# A nanobody against the ribonuclease VapC

The target, bacterial ribonuclease VapC: MILDTNALSAFVDGDVAVGDILRRESRAALPVIVLGEFRYGIAMSRHRSDYEGWLERHLPAFDILTVTEDTAVVYAALRVALKKAAQPIPANDAWIAALALEHRLPVLSRDEHFDVVRGVRRRGW

The starting nanobody: QVQLVESGGGSVQAGGSLRLSCVASGDTSSIHAMGWFRQAPGKEREGVAALSELFGNTYYADSVKGRFTVSLDNAKNTVYLQMNSLKPEDTALYYCAARGLGGGNILGPESYDYWGQGTQVTVSA

This is the structural model for those sequences.
């Protein structure tokens, strides 16, 4: 199960539905793109050190998915398909979708942008 | 020490609207989330809506989704609950509450550290 940024932030907040889903999963994964977005969001918070402490305690429980040359092949193919379908999505979502396709993992997200990417399985909560 | 003061309660006919306000004062630096809870006579206190500081996530009990909206004015340390399409079953004492990071269930009263005295909402048929 890949978490996007809205799923990770909900997990931090103590959303019971997200917590229940993750407890049932054998593998929870964070794209490095999601971690970058999350760290950017907390960098402007006056509570930054508390959120960084939370990450240090919880990050080891996640598989961190990095962007590689293999990811770039998948990314390019899906971006061409979306362009031909006139359904562009934000670049960060496209990288997350590429990782989901590469690793054959569903994406836990409230962002319907993933629904237009063929082969990506999105789970809401 | 954090102090929470609710206002905006009152009586309204079914289908009407009310807006609750909660002003936080004191050492607000420890607040990462604020929520609205309610307790009807003979019932347990239940979560209604909550808002977190991180990315401004909002949470709603199923019974109020689409009818209630929680929002925050950071400049005034004030959280609001806009209640539309009110029903007699919404009649309760409404409490504002606040908590720190990692408190567990965002809609669970047990995860909140600071509480207001409550404001009565009465919805007549």
């Amino acid at each position: 199960m890949i978490l996007d940024t809205n799923a990770l932030s909900a997990f931090v907040d103590g959303d019971v539905a997200v917590g229940d889903i993750l407890r049932r999963e054998s593998r929870a994964a964070l794209p490095v793109i999601v971690l970058g977005e999350f760290r950017y969001g907390i960098a402007m918070s006056r509570h930054r050190s508390d959120y960084e402490g939370w990450l240090e305690r919880h990050l080891p429980a996640f598989d961190i998915l990095t962007v590689t040359e293999d990811t770039a092949v998948v990314y390019a193919a899906l971006r061409v398909a979306l362009k031909k379908a006139a359904q562009p999505i934000p670049a960060n979502d496209a990288w997350i979708a590429a990782l989901a396709l590469e690793h054959r993992l569903p994406v836990l997200s409230r962002d319907e942008h993933f629904d237009v990417v063929r082969g990506v399985r999105r789970r809401g909560w | 020490q954090v102090q929470l003061v609710e206002s905006g309660g009152g009586s309204v006919q079914a289908g009407g609207s009310l807006r609750l306000s909660c002003v936080a004062s004191g050492d607000t630096s420890s607040i990462h989330a604020m929520g609205w809870f309610r307790q009807a006579p003979g019932k347990e206190r239940e979560g209604v809506a909550a808002l977190s500081e991180l990315f401004g996530n909002t949470y709603y009990a199923d019974s109020v989704k689409g009818r209630f909206t929680v929002s925050l004015d950071n400049a005034k340390n004030t959280v609001y609950l806009q209640m539309n399409s009110l029903k007699p079953e919404d009649t309760a004492l409404y409490y504002c509450a606040a908590r720190g990071l990692g408190g567990g269930n965002i809609l669970g009263p047990e995860s909140y550290d600071y509480w207001g005295q409550g404001t009565q909402v009465t919805v007549s048929a």

The site on VapC is mostly helical. One side runs from Thr5 to Val16 and includes the acidic Asp13 and Asp15. The other offers nonpolar surface at Phe38, Gly41 and Ile42, a loop from Ser45 to His47, and then Asp50, Tyr51 and Trp54. The nanobody starts with CDR1 against that loop, while CDR2 and CDR3 each reach both sides. Residues are numbered sequentially along each chain, without an antibody numbering scheme.

All structures and outcomes here are computed predictions, and none has been checked by experiment. Each trial is compared with the parent, the best design up to that point.

## CDR2 and CDR3 across the helices

Trial 1, Asn57Leu, leaves predicted binding about the same, so the parent stays. In CDR2, Asn57 hydrogen-bonds to the target's Ser9 and Asp13. Leucine cannot make those bonds and instead lies against Asn6, Ser9 and Ala10 of VapC. The new nonpolar contact seems roughly to repay the lost polar ones.

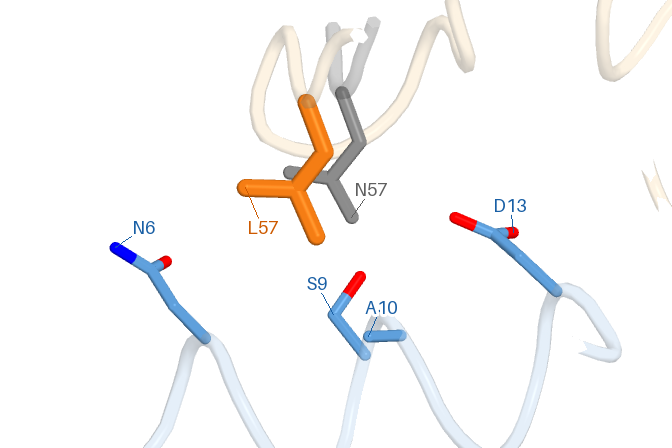
Asn57Leu, with the old side chain in gray, the new one in orange, and target residues Asn6, Ser9, Ala10 and Asp13 in blue. Dashes in these pictures mark polar contacts in a single prediction; the discussion ignores those that don't recur across predictions.

Trial 2, Glu53Phe + Ile106Tyr, scores far below the parent and is dropped. Glu53 in CDR2 hydrogen-bonds to the target's Ser45 and rests against His47, while Ile106 in CDR3 pairs backbone to backbone with the target's Gly14. With both aromatic rings in place, the nanobody cannot be positioned reliably, so there are no new contacts to read. Added bulk may be the trouble, but neither change can be blamed alone.

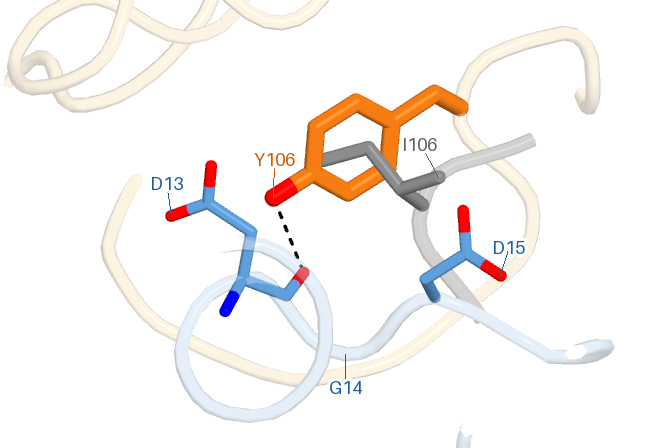
Ile106Tyr beside target residues Asp13, Gly14 and Asp15.

In trial 3, Leu54Pro is predicted to strengthen binding and is carried forward. Leu54 in CDR2 touches the target's Phe38, Ile42 and Tyr51; proline keeps the last two and exchanges Phe38 for Ser45. Other binder residues gain as well: the Glu53 backbone bonds to VapC's Tyr51, Phe55 reaches its Ile42, and Leu101 its Val12. Proline restricts the backbone, and it may hold the loop in a shape that seats its neighbors better.

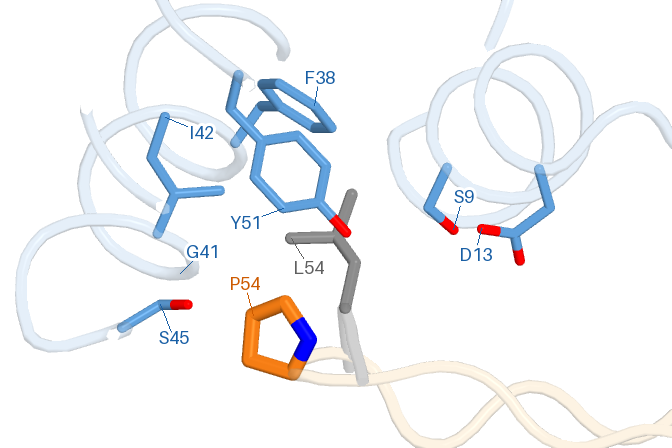
Leu54Pro among target residues including Phe38, Ile42, Ser45 and Tyr51.

## CDR3 and the surface around Tyr51

Trial 4 combines Leu101Phe + Ile106Val, which is expected to enhance affinity and gives the new parent. Leu101 contacts the target's Val12, Asp50 and Tyr51, and phenylalanine extends that patch to Trp54. At position 106, the backbone hydrogen bond moves from the target's Gly14 to Asp13. Elsewhere, the CDR1 backbone gains bonds to VapC's Arg46 and the binder's Phe55 reaches Thr5, while Pro54 loses the target's Ile42. This trial alone cannot divide the credit between the two changes.

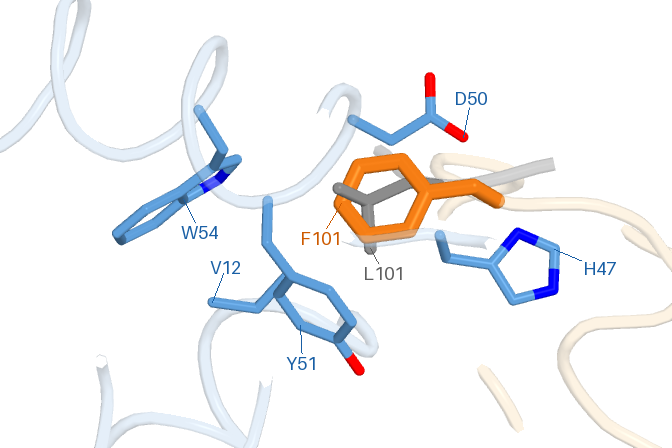
Leu101Phe with target residues Val12, His47, Asp50, Tyr51 and Trp54.

Trial 5, Phe101Leu, gives a poorer predicted binder, so Phe101 stays. Leucine still meets the target's Val12, Asp50 and Tyr51 but here falls short of Trp54, and CDR2 loses contacts with the target's Thr5, Ala10 and Arg110. Because Val106 remains, this isolates a benefit from phenylalanine. Its broad ring probably fits the aromatic surface of Tyr51 and Trp54 better.

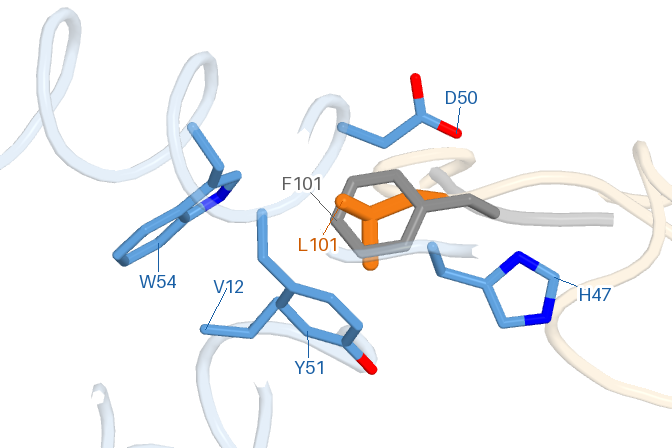
Phe101Leu with target residues Val12, His47, Asp50, Tyr51 and Trp54.

## CDR1 at the His47 loop

In trial 6, Ile31Gln is predicted to weaken binding greatly and is not kept. Either residue uses its backbone to hydrogen-bond to the target's Arg46 and His47, so the contacts do not explain the loss. Isoleucine may help support the shape of CDR1, but that is conjecture.

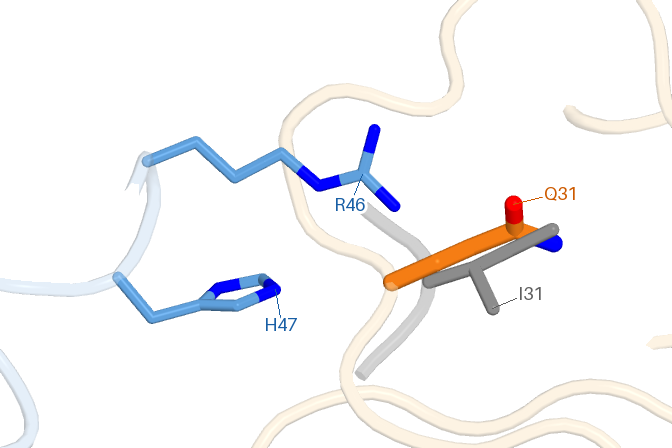
Ile31Gln next to target residues Arg46 and His47.

## CDR2 and CDR3 along Asn6 to Val16

Trial 7, Tyr59Glu, scores level with the parent, which is retained. Tyr59 in CDR2 lies over the target's Ala10, Asp13 and Asp15 and hydrogen-bonds to Asp13. Glutamate gives up that bond and forms a salt bridge with the target's Arg110, but it also brings negative charge close to Asp15. With other contacts shifting in both directions, gains and costs appear to cancel.

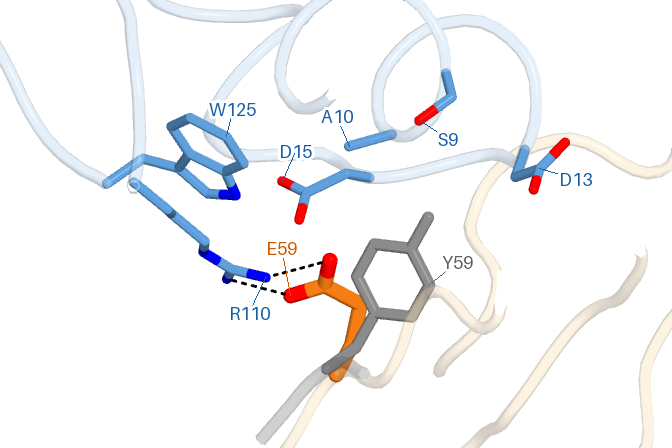
Tyr59Glu among target residues including Ala10, Asp13, Asp15 and Arg110.

Trial 8 repeats Asn57Leu, which now scores above the parent and is adopted. Leucine again sits against the target's Asn6, Ser9 and Ala10. The asparagine it replaces, however, now bonds to Asn6 and Ser9, whereas in trial 1 it bonds to Ser9 and Asp13. Without a bond to the charged aspartate, asparagine may be cheaper to give up. The value of a change can depend on the design that receives it.

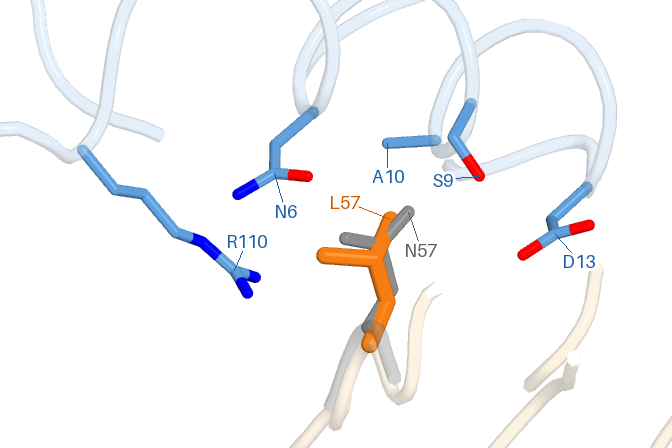
Asn57Leu with target residues Asn6, Ser9, Ala10, Asp13 and Arg110.

Asn105Leu, in trial 9, makes no appreciable difference to expected affinity and is not carried forward. Both side chains touch the target's Val16 from CDR3, and the binder's Val106 adds a backbone bond to VapC's Gly14. Leucine looks the more natural partner for valine, but the contact may be too peripheral to matter.

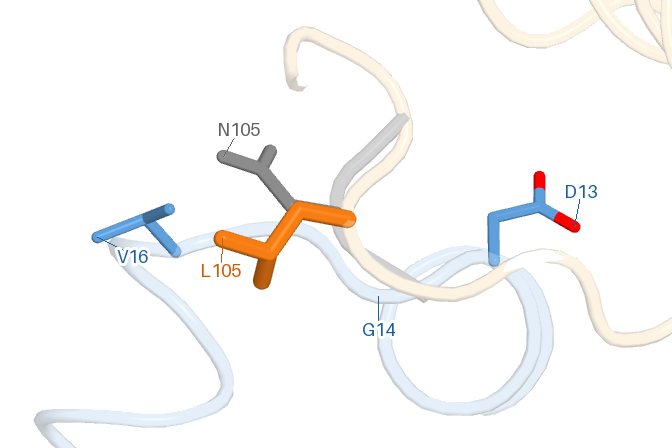
Asn105Leu near target residues Asp13, Gly14 and Val16.

## CDR1 and CDR2 around Tyr51

Trial 10, His32Phe, is expected to reduce affinity sharply, and the parent stands. His32 in CDR1 nestles against the target's His47 and Tyr51 and hydrogen-bonds to the tyrosine. Phenylalanine keeps both neighbors and also touches Asp13, but its ring has no nitrogen to make that bond. The binder's Val106 loses its backbone bond to Asp13 too. The position seems to need polarity as well as a ring.

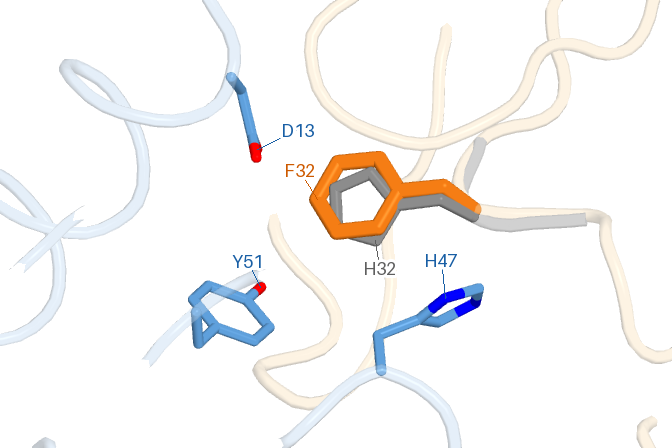
His32Phe with target residues Asp13, His47 and Tyr51.

With Phe55Gln, trial 11 yields a far poorer predicted binder, which is discarded. Phe55 in CDR2 spans the site, meeting the target's Thr5 and Ser9 on one side and Phe38, Gly41, Ile42 and Tyr51 on the other. Glutamine retains only Ser9. A flexible polar side chain presumably leaves this largely hydrophobic pocket unfilled.

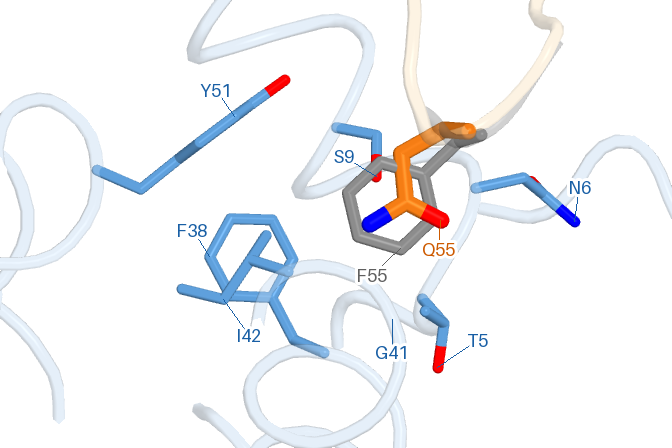
Phe55Gln among target residues including Thr5, Ser9, Phe38, Gly41, Ile42 and Tyr51.

## Contacts at Arg46, His47 and Val16

In trial 12, Ser29Tyr scores about the same as the parent, so serine stays. The binder's backbone at this CDR1 position bonds to the target's Arg46 in both designs. Tyrosine also leans on the arginine, but that extra contact brings no clear predicted gain.

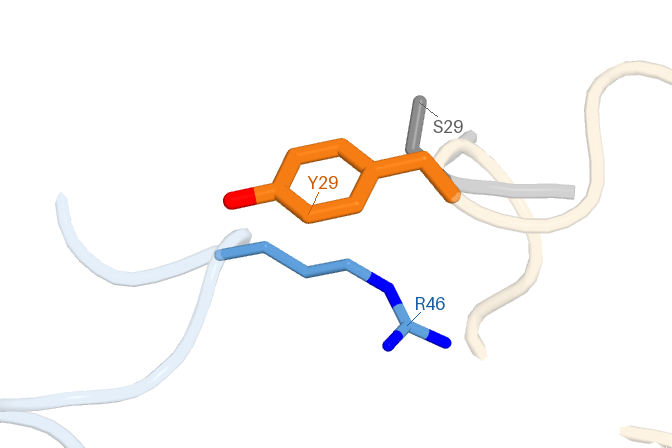
Ser29Tyr beside target residue Arg46.

Trial 13 makes Ser30Leu, and predicted binding is essentially unchanged, as is the parent. Serine only grazes the target's His47, and leucine does no more. The larger side chain apparently finds little to bury itself against.

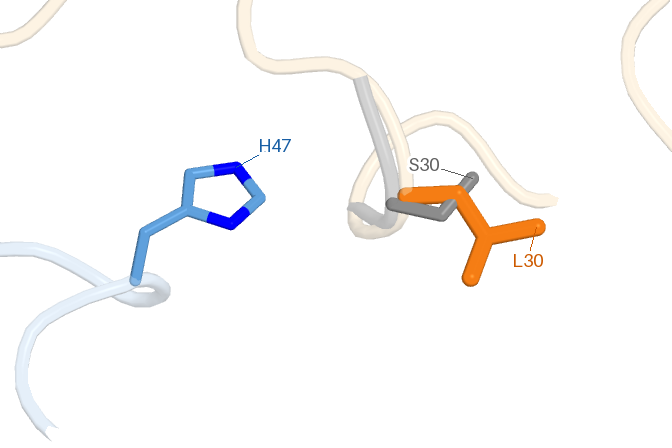
Ser30Leu beside target residue His47.

Trial 14, Asn105Gln, gives a comparable predicted binder and is not adopted. The longer amide touches the target's Val16 just as asparagine does. Together with trial 9, this suggests that position 105 tolerates differences in both length and polarity.

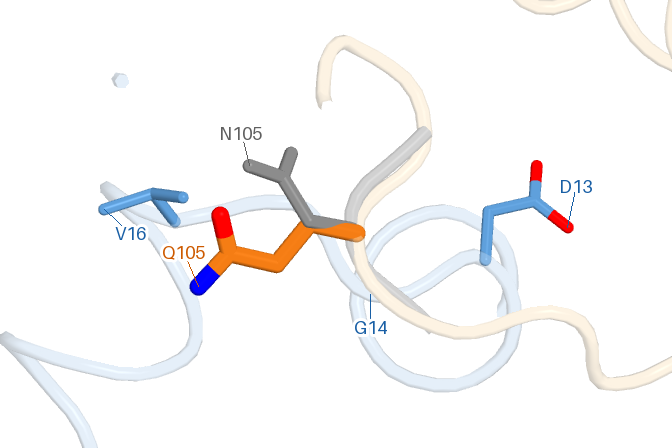
Asn105Gln near target residues Asp13, Gly14 and Val16.

## CDR2 between Ser9 and Phe38

In trial 15, Phe55Leu + Leu57Tyr is predicted to weaken binding severely, and neither change is kept. Leucine at 55 holds on to the target's Phe38 and Gly41 but loses Thr5, Ser9, Ile42 and Tyr51. Tyrosine at 57 keeps the target's Asn6 and Ser9 but loses Ala10. An underfilled pocket at 55 would agree with trial 11, although the tyrosine may contribute as well.

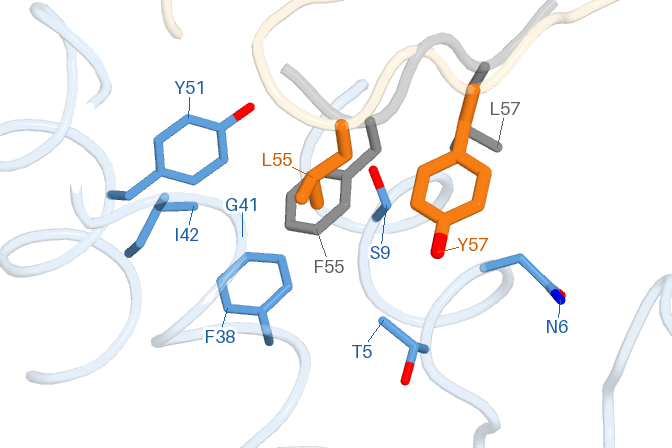
Phe55Leu + Leu57Tyr among target residues including Asn6, Ser9, Phe38, Gly41, Ile42 and Tyr51.

## The interface as a whole

The best design carries Leu54Pro + Asn57Leu + Leu101Phe + Ile106Val. It scores far above the starting nanobody, and its interface is predicted with confidence.

Its sequence: QVQLVESGGGSVQAGGSLRLSCVASGDTSSIHAMGWFRQAPGKEREGVAALSEPFGLTYYADSVKGRFTVSLDNAKNTVYLQMNSLKPEDTALYYCAARGFGGGNVLGPESYDYWGQGTQVTVSA

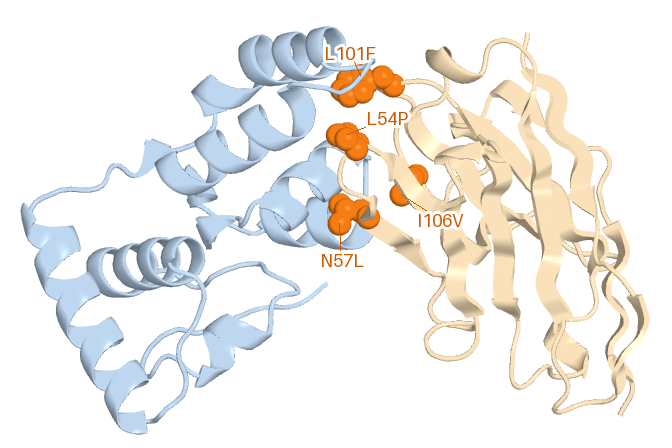
The final complex, with VapC in pale blue, the nanobody in pale orange, and the side chains that differ from the start as orange spheres.

The predictions favor a binder that offers VapC aromatic rings in two places: Phe55 in the pocket lined by the target's Phe38, Ile42 and Tyr51, and Phe101 against its Tyr51 and Trp54. They also favor a hydrogen-bonding histidine at binder position 32, proline at 54 and isoleucine over glutamine at 31. With the other retained changes present, leucine suits position 57. Position 106 bonds to the target through its backbone, and valine's own contribution there is unresolved.

Binder positions 29, 30, 59 and 105 accept the replacements tried without clear gain or loss. The predictions argue against smaller or polar side chains at 55, leucine at 101, a purely nonpolar ring at 32, and bulky aromatics placed at 53 and 106 together.